A binder at this site must satisfy the polar backbone of an exposed strand, cover the greasy side chains around it, and accommodate the acidic residues of a neighbouring loop and helix. The target is a DUF4286 family protein from Bacteroidia, and the binder is a nanobody. All structures and binding outcomes described here are computational estimates, and none has been measured.

Target sequence: MLIYNTTYFVAERQYSLWAKWIHEEHIPFMLKCGFEKPQVAKVLSPNSEQEGTSVTVQFHIGDMQQLNLWNEQHAENILSDMVKRFGVDVLAFSTILELL

Starting nanobody sequence: QVQLQESGGGLVQAGGSLRLSCAASERLRRFAGMGWFRQGPGKEREFAAAINLSRGSTYYADSVKGRFTISRDNDKNTVYLQMNSLKPDDTAVYYCAAALVFDVLGYTKERGWNYWGQGTQVTVSS

Predicted starting complex, target first:
């Protein structure tokens, strides 16, 4: 069981639009792709070089094969959509975690 | 409009060193990652190095690991590639790239990068 974690840095002027997108479009889409147990949390970090509000969005997914298939099928389109909507006002960093 | 400008390329003898620079038209904090790709004669463009601009972690292709070092200077909006122990196989056009998403699954792929420089030639003679 893996956790796919994305940390977003969201400029204050775009936060409301980003939050609407994440909850109404992105998370529902990821659930349709087989991701489960979405968690959204504000990151309370004292020393970030990035500007804006830091928010982590996490999902559970079964294994690397499922994650790689999703990445091949959808990641580029999601990236393109984010850039069209938010430009430089939203940055994202992904990591993969394994539940021990 | 984001612009990336490489400099520091040139001709160098095998075993020598060069430092490439990539000046960005935006503050580095406006990107999630920056990196270097290279394209040798008759080859496809390939990943060389990247830096995660949030955490500062660095990533290298196996072919350059231990010889190349990526670094940044936030005050100058510039990322560097220090290339040591250069080999003829390092001969390539080196491209700077920047990303708004630093994707753990895609940073070695061209399609994971949103902005590209024009490239700078590095030629390593034997």

Residues are numbered sequentially along each chain, not by an antibody scheme. In the starting model, the binder's CDR3 runs along the target strand at Ala92 to Ser94, CDR2 lies against target Phe93, and CDR1 reaches the loop holding target Glu49 to Glu51. Each variant is built on the current lead, initially the starting nanobody, and compared with it.

R30F+A32S+V104S ranks lower than the starting design. Binder Phe30 keeps the contact that arginine makes with target Val88, without the positive charge near target Arg13. Binder Ser32 trades contact with target Phe93 for a hydrogen bond to the Ala92 backbone. Binder Ser104 adds hydrogen bonding to target Ser94 but gives up valine's nonpolar contacts along Ser94, Thr95 and Ile96. The new polar bonds may not repay the lost packing, although no single swap can be blamed.

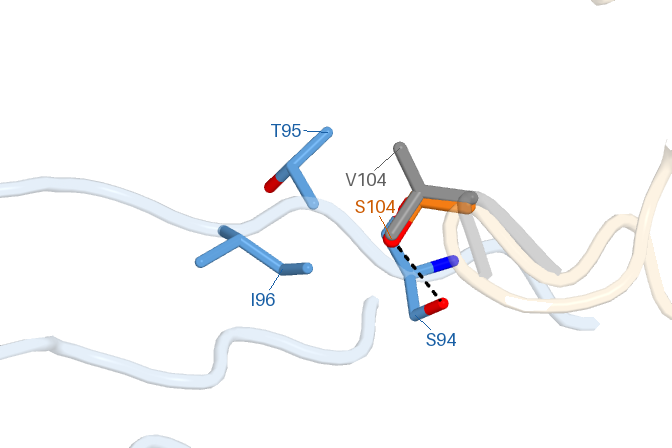
Close-up of V104S beside target Ser94, Thr95 and Ile96, with the old side chain gray, the new one orange and target residues blue. In every panel, a dashed line is a polar contact in that particular model; some don't hold up in repeat predictions, and the text doesn't count them.

With A32Y, predicted binding is far weaker. Binder Ala32 rests against target Phe93, whereas the tyrosine variant cannot be placed reliably on the target. A large ring probably does not fit where a methyl group sits, but there are no dependable contacts to confirm this.

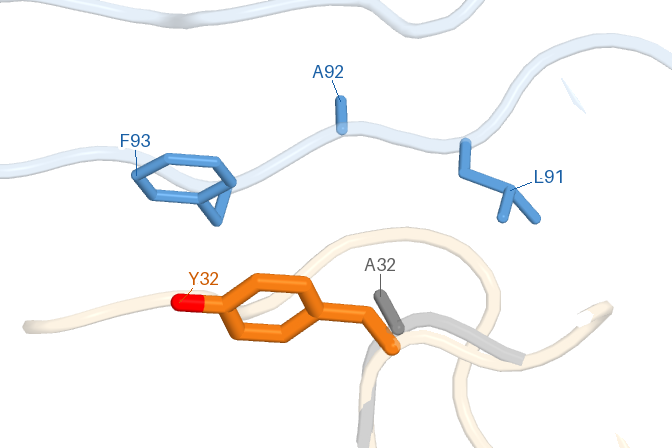
A32Y is shown with target Leu91, Ala92 and Phe93.

R30W is predicted to be harmful. Tryptophan preserves the CDR1 contact with target Val88 and removes the like-charge pairing with target Arg13, while binder Val101 and Asp103 gain contacts with target Met82 and Asn71, respectively. These changes do not explain the decline. One possibility is that arginine suits the nearby target acids Glu51 and Asp89.

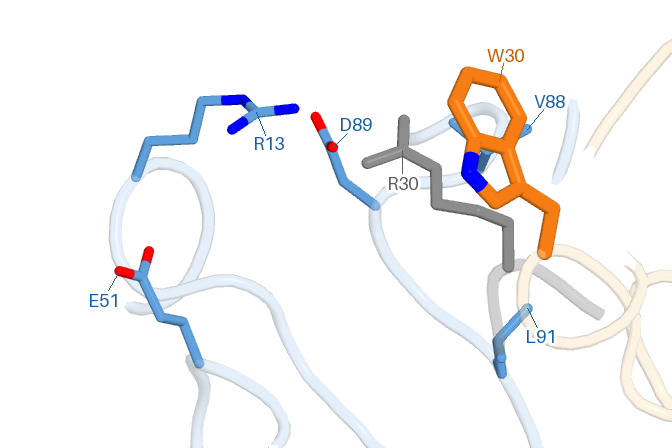
R30W is shown among target Arg13, Glu51, Val88, Asp89 and Leu91.

L105M leaves predicted binding essentially unchanged. Binder Leu105 lies against target Leu67, Asn71 and Ile96, where helix meets strand, and methionine covers the same residues while also reaching Asn68. Either flexible nonpolar side chain appears adequate, and the swap is not kept.

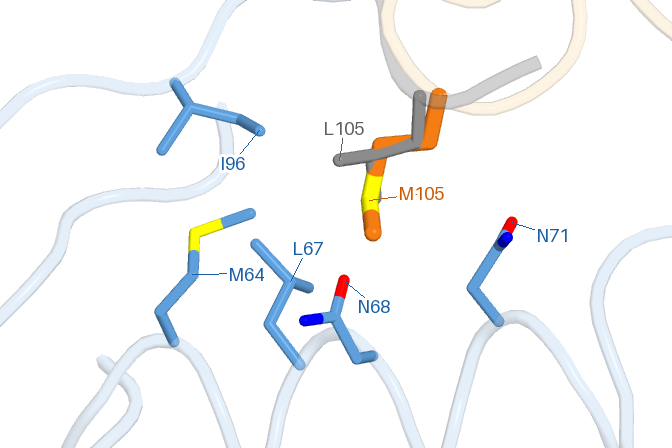
L105M is shown with target Met64, Leu67, Asn68, Asn71 and Ile96.

R111K ranks about level with the current lead and is not carried forward. In CDR3, lysine retains arginine's contact with target Glu76 and adds a salt bridge to it. An ion pair on a helix surface competes with water, which may be why it brings no evident benefit.

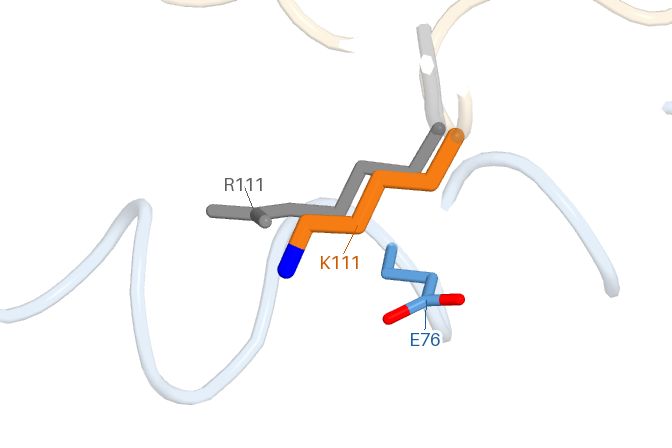
R111K is shown next to target Glu76.

Predicted binding is sharply reduced by L100W. Like the leucine, binder Trp100 contacts target Val83, Gly87, Val88 and Leu91 and forms a backbone hydrogen bond with Ala92. Elsewhere, binder Ala32 and Asn52 lose contact with target Phe93, and binder Arg55 gains it. The bulky indole may sit poorly in this patch and shift the neighbouring loops.

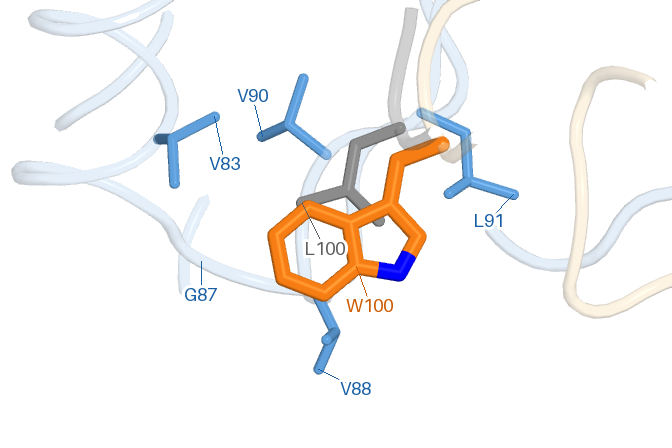
L100W is shown with target Val83, Gly87, Val88, Val90 and Leu91.

S54T ranks higher and becomes the current lead. Binder Ser54, in CDR2, contacts only target Phe93, while threonine also reaches Phe9 and Gln50. Its added methyl group plausibly suits these aromatic surroundings. The interface also readjusts: binder Arg55 replaces Ala32 and Asn52 against target Phe93, and binder Asp103 moves its hydrogen bond from target Ser94 to Asn71.

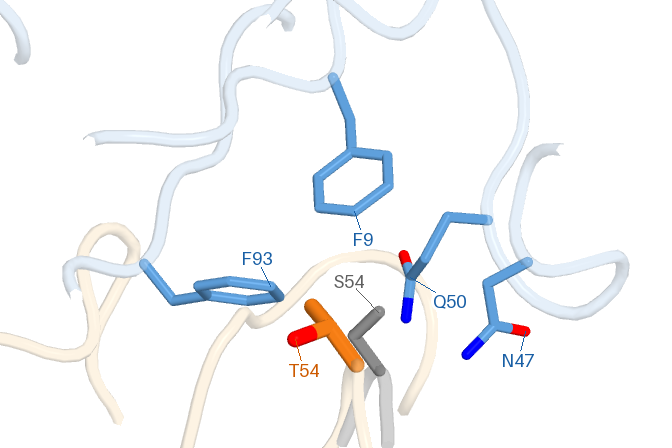
S54T is shown among target Phe9, Asn47, Gln50 and Phe93.

Predicted binding is stronger with R55L, which joins S54T in the current lead. Both arginine and leucine lie against target Phe93, but leucine can cover the ring without bringing a charge to a nonpolar surface, a likely reason for the gain. Binder Arg111 also acquires a salt bridge with target Glu76, while binder Thr54 and Leu100 lose contact with target Gln50 and Val83, respectively.

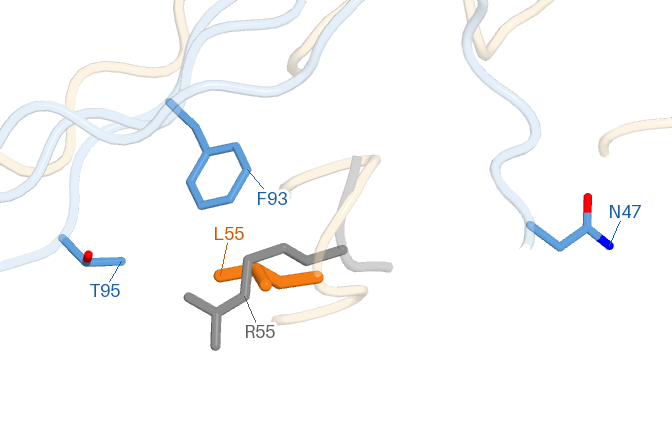
R55L is shown with target Asn47, Phe93 and Thr95.

V104I is predicted to be harmless but brings no gain, so the current lead keeps valine. Both binder residues make a backbone hydrogen bond to target Ser94 and lie along Ser94, Thr95 and Ile96. Both are branched, strand-favoring residues, and the extra carbon finds no new partner.

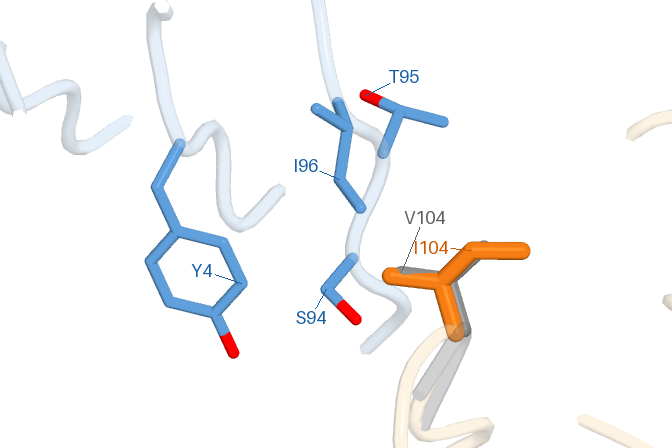
V104I is shown with target Tyr4, Ser94, Thr95 and Ile96.

A32Y, now made alongside the two CDR2 swaps, ranks far lower. Binder Ala32 only grazes target Leu91 and Ala92 in the current lead, yet tyrosine again leaves the model without a trustworthy binding arrangement. A light contact does not necessarily mean there is room for a ring.

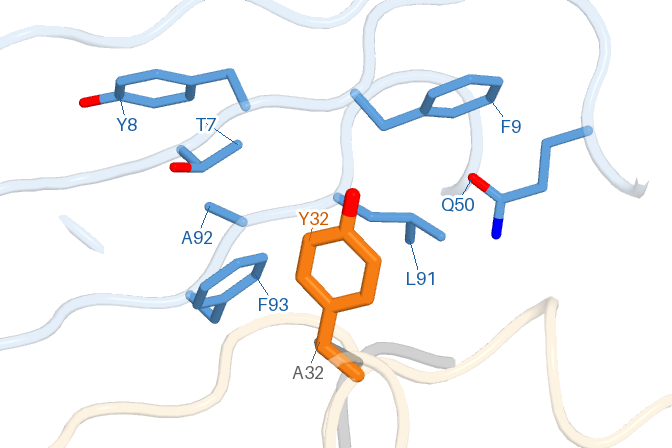
A32Y is shown among target Thr7, Tyr8, Phe9, Gln50, Leu91, Ala92 and Phe93.

For A32V+V104S+R111N, predicted binding is much weaker. Binder Val32 makes fuller contact than alanine, meeting target Phe9, Leu91 and Ala92. Binder Ser104 again exchanges nonpolar contact along the strand for a side-chain hydrogen bond to target Ser94. Binder Asn111 hydrogen-bonds to target Glu76 but cannot keep arginine's salt bridges with Glu72 and Glu76. Crowding, lost packing and lost charge could each contribute.

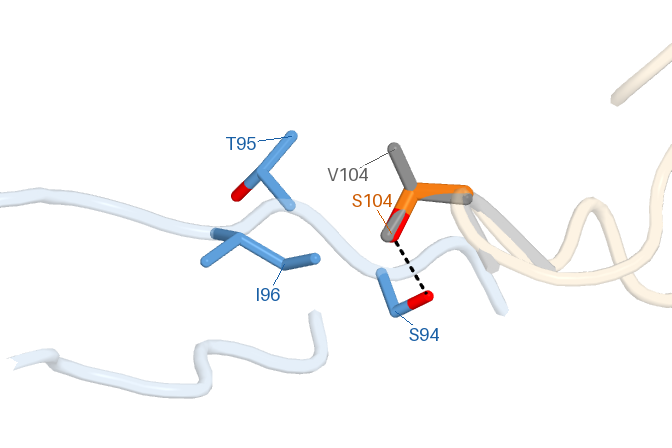
V104S is shown beside target Ser94, Thr95 and Ile96.

L100F reduces predicted binding. Phenylalanine keeps leucine's contacts with target Val88 and Leu91 and its backbone bond to Ala92, and also reaches Val83 and Gly87. Binder Arg111, meanwhile, loses its salt bridge with target Glu76 and hydrogen-bonds to Asn71. Together with the tryptophan result, this suggests that the patch prefers leucine's shape to an aromatic ring, even one that touches more residues.

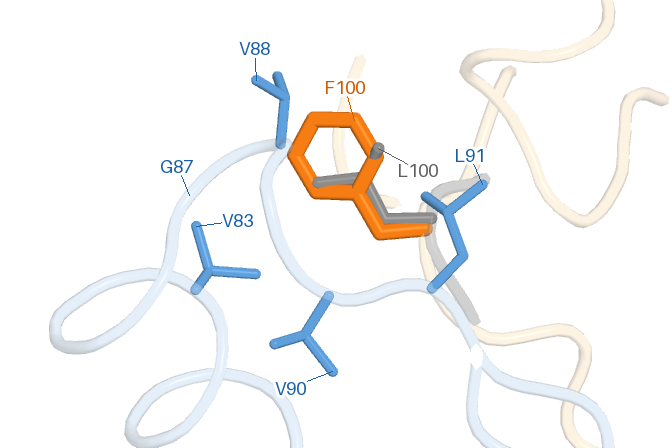
L100F is shown with target Val83, Gly87, Val88, Val90 and Leu91.

The combination R30Y+L55I+F102M ranks lower. Binder Tyr30 settles against target Val88, which arginine only brushes, and binder Ile55 stays on target Phe93. Binder Met102 retains the backbone bonds to target Ala92 and Ser94 but loses phenylalanine's contact with Phe93. That lost ring contact is a plausible cost, though it cannot be separated from the other swaps.

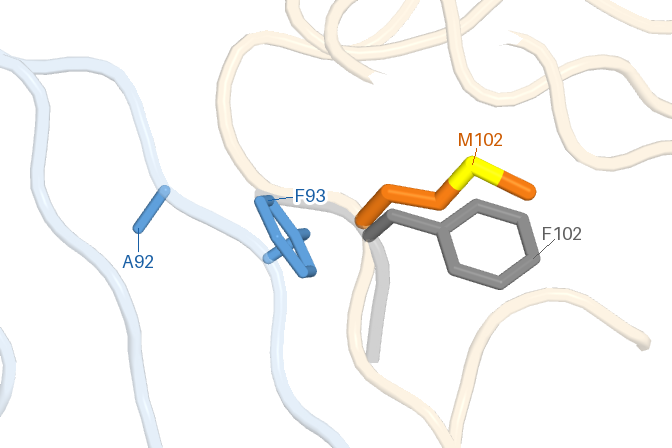
F102M is shown with target Ala92 and Phe93.

L55S is predicted to be very harmful. Binder Leu55 covers target Phe93, whereas the short, polar serine holds no consistent contact with the target. Serine is also uncharged, so the earlier gain from R55L probably depends on leucine's nonpolar bulk and not merely on removing a charge.

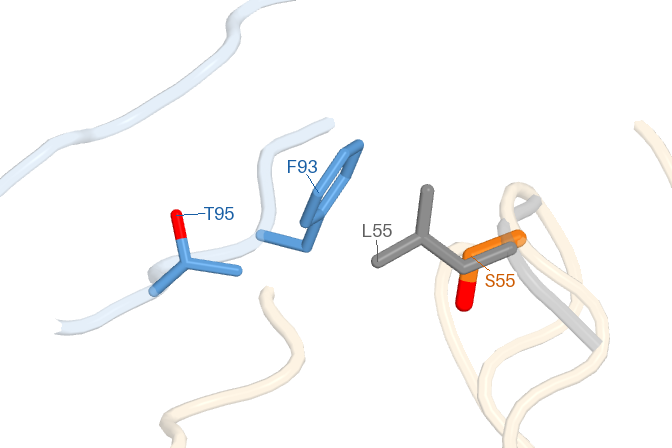
L55S is shown with target Phe93 and Thr95.

Predicted binding is weaker with F102Y. Binder Tyr102 keeps both the backbone pairing with target Ala92 and Ser94 and the contact with Phe93, so the contacts do not account for the result. The added hydroxyl may be costly to bury without a partner.

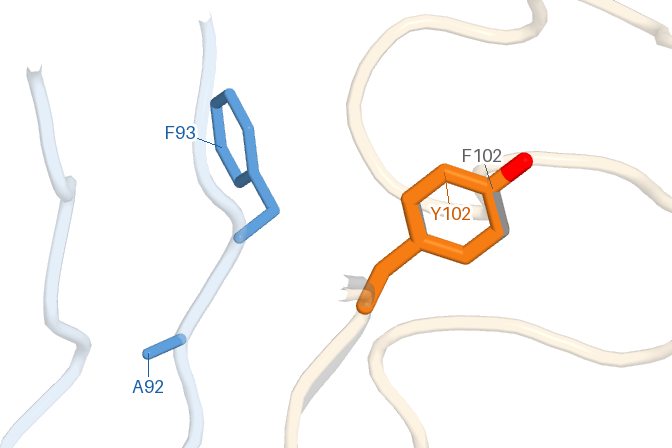
F102Y is shown with target Ala92 and Phe93.

N52I ranks below the current lead. Isoleucine sits firmly against target Phe93, which binder Asn52 only skims, but binder Thr54 loses its own contact with that ring. The two CDR2 residues may compete for the same surface, so adding a nonpolar group need not improve coverage.

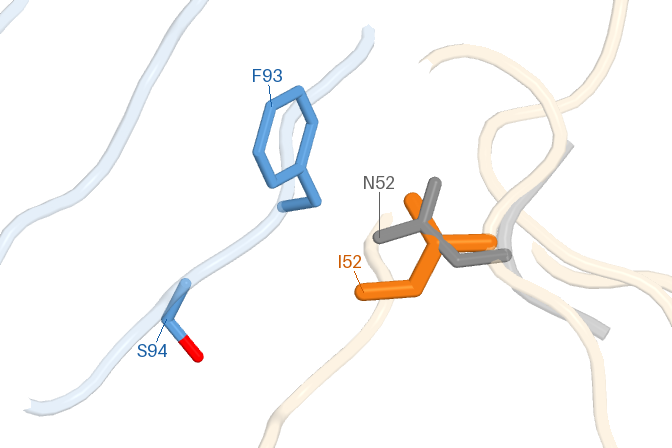
N52I is shown with target Phe93 and Ser94.

R30T+L55F+V101T gives reduced predicted binding. Binder Thr30 contacts target Val88, binder Phe55 remains on target Phe93, and binder Thr101 keeps valine's contacts with target Leu79 and Ala92. The latter swap puts a hydroxyl in nonpolar surroundings, and binder Arg111 also loses its salt bridge with target Glu76. Either could matter, as could the loss of binder Arg30, but this variant isolates none of them.

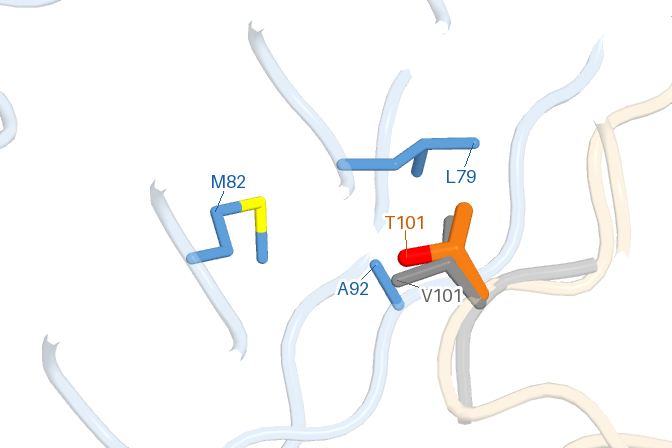
V101T is shown with target Leu79, Met82 and Ala92.

With F31L+T54A+V104I, predicted binding is improved, and all three swaps enter the current lead. Binder Phe31 makes only glancing contact with target Gln50 and Leu91, whereas Leu31 forms a backbone hydrogen bond to Gln50. Nearby, binder Leu28 also bonds to target Gln50, and binder Arg27 and Arg29 engage target Glu51 through a salt bridge and backbone pairing, respectively. Binder Ala54 keeps threonine's contacts with target Phe9 and Phe93 and adds Gln50, while binder Ile104 stays on target Ser94 and Ile96. Since V104I alone is neutral, the gain probably comes from one or both of the other swaps, perhaps because smaller side chains let CDR1 settle against the target loop.

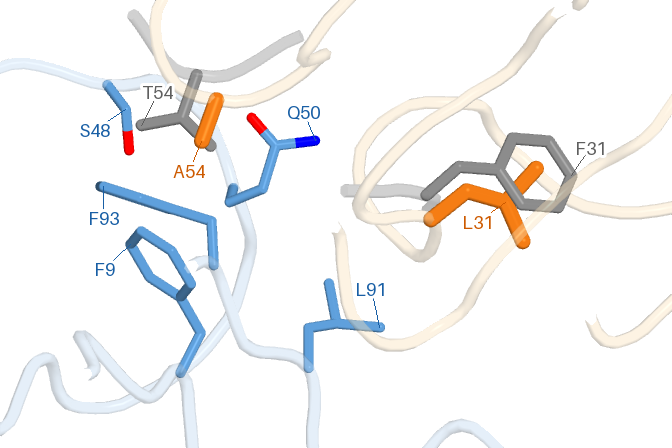
T54A and F31L are shown with target Phe9, Ser48, Gln50, Leu91 and Phe93.

L31I ranks about the same and is not adopted. Isoleucine preserves the hydrogen bond from the binder backbone to target Gln50, consistent with an interaction that does not depend on how this side chain branches.

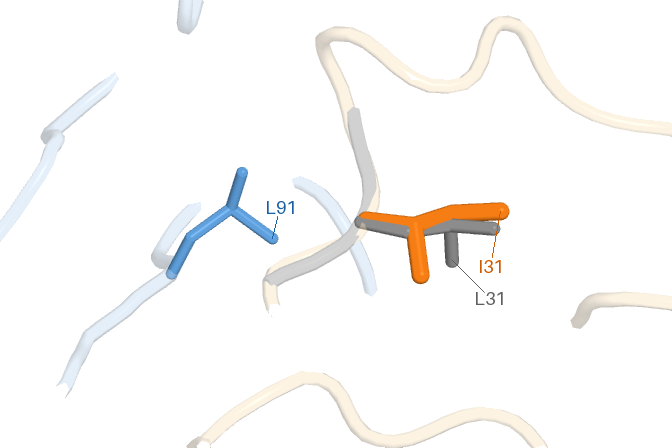
L31I is shown next to target Leu91.

The best design overall is F31L+S54A+R55L+V104I, relative to the starting nanobody. It ranks far higher than the start, and its interface is predicted with confidence.

Final nanobody sequence: QVQLQESGGGLVQAGGSLRLSCAASERLRRLAGMGWFRQGPGKEREFAAAINLALGSTYYADSVKGRFTISRDNDKNTVYLQMNSLKPDDTAVYYCAAALVFDILGYTKERGWNYWGQGTQVTVSS

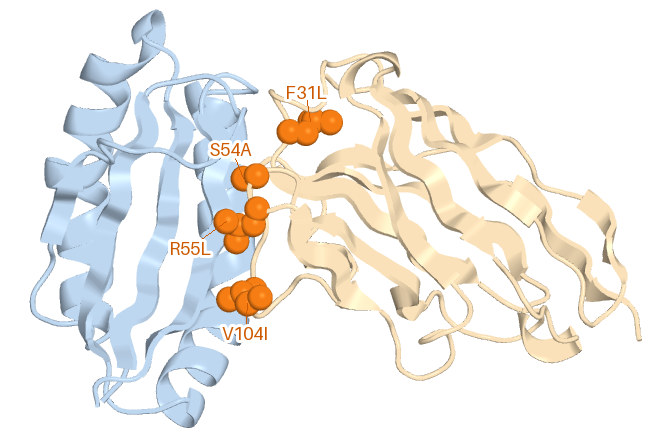
The whole final complex, with the target pale blue, the binder pale orange and side chains that differ from the start as orange spheres.

The predictions favor a binder that pairs its backbone with target Ala92 and Ser94, through binder positions 100, 102 and 104, and surrounds that pairing with well-fitted nonpolar side chains. Binder Leu100 suits target Val83, Val88 and Leu91, and binder Val101 lies against target Leu79 and Met82. Near target Ile96, valine or isoleucine serves at binder position 104, and leucine or methionine at 105. Target Phe93 is best covered by binder Phe102 and Leu55, with a small, methyl-bearing residue at 54 also reaching target Phe9.

Around this core, the predictions favor leucine or isoleucine at binder position 31, with the CDR1 backbone bonded to target Gln50 and Glu51. Basic side chains face the target's acids: binder Arg27, Arg29 and Arg30 pair with Glu51, Glu49 and Asp89, respectively, and binder Lys109 and Arg111 with Glu72. Every variant that replaces binder Arg30 ranks lower, despite its proximity to target Arg13, though only tryptophan is tested alone.

The predictions argue against tyrosine in place of binder Ala32, aromatic rings at 100, isoleucine at 52, serine at 55 and tyrosine at 102. Serine at 104 is also suspect, although it appears only in combinations. On this surface, fit appears to matter more than additional contacts.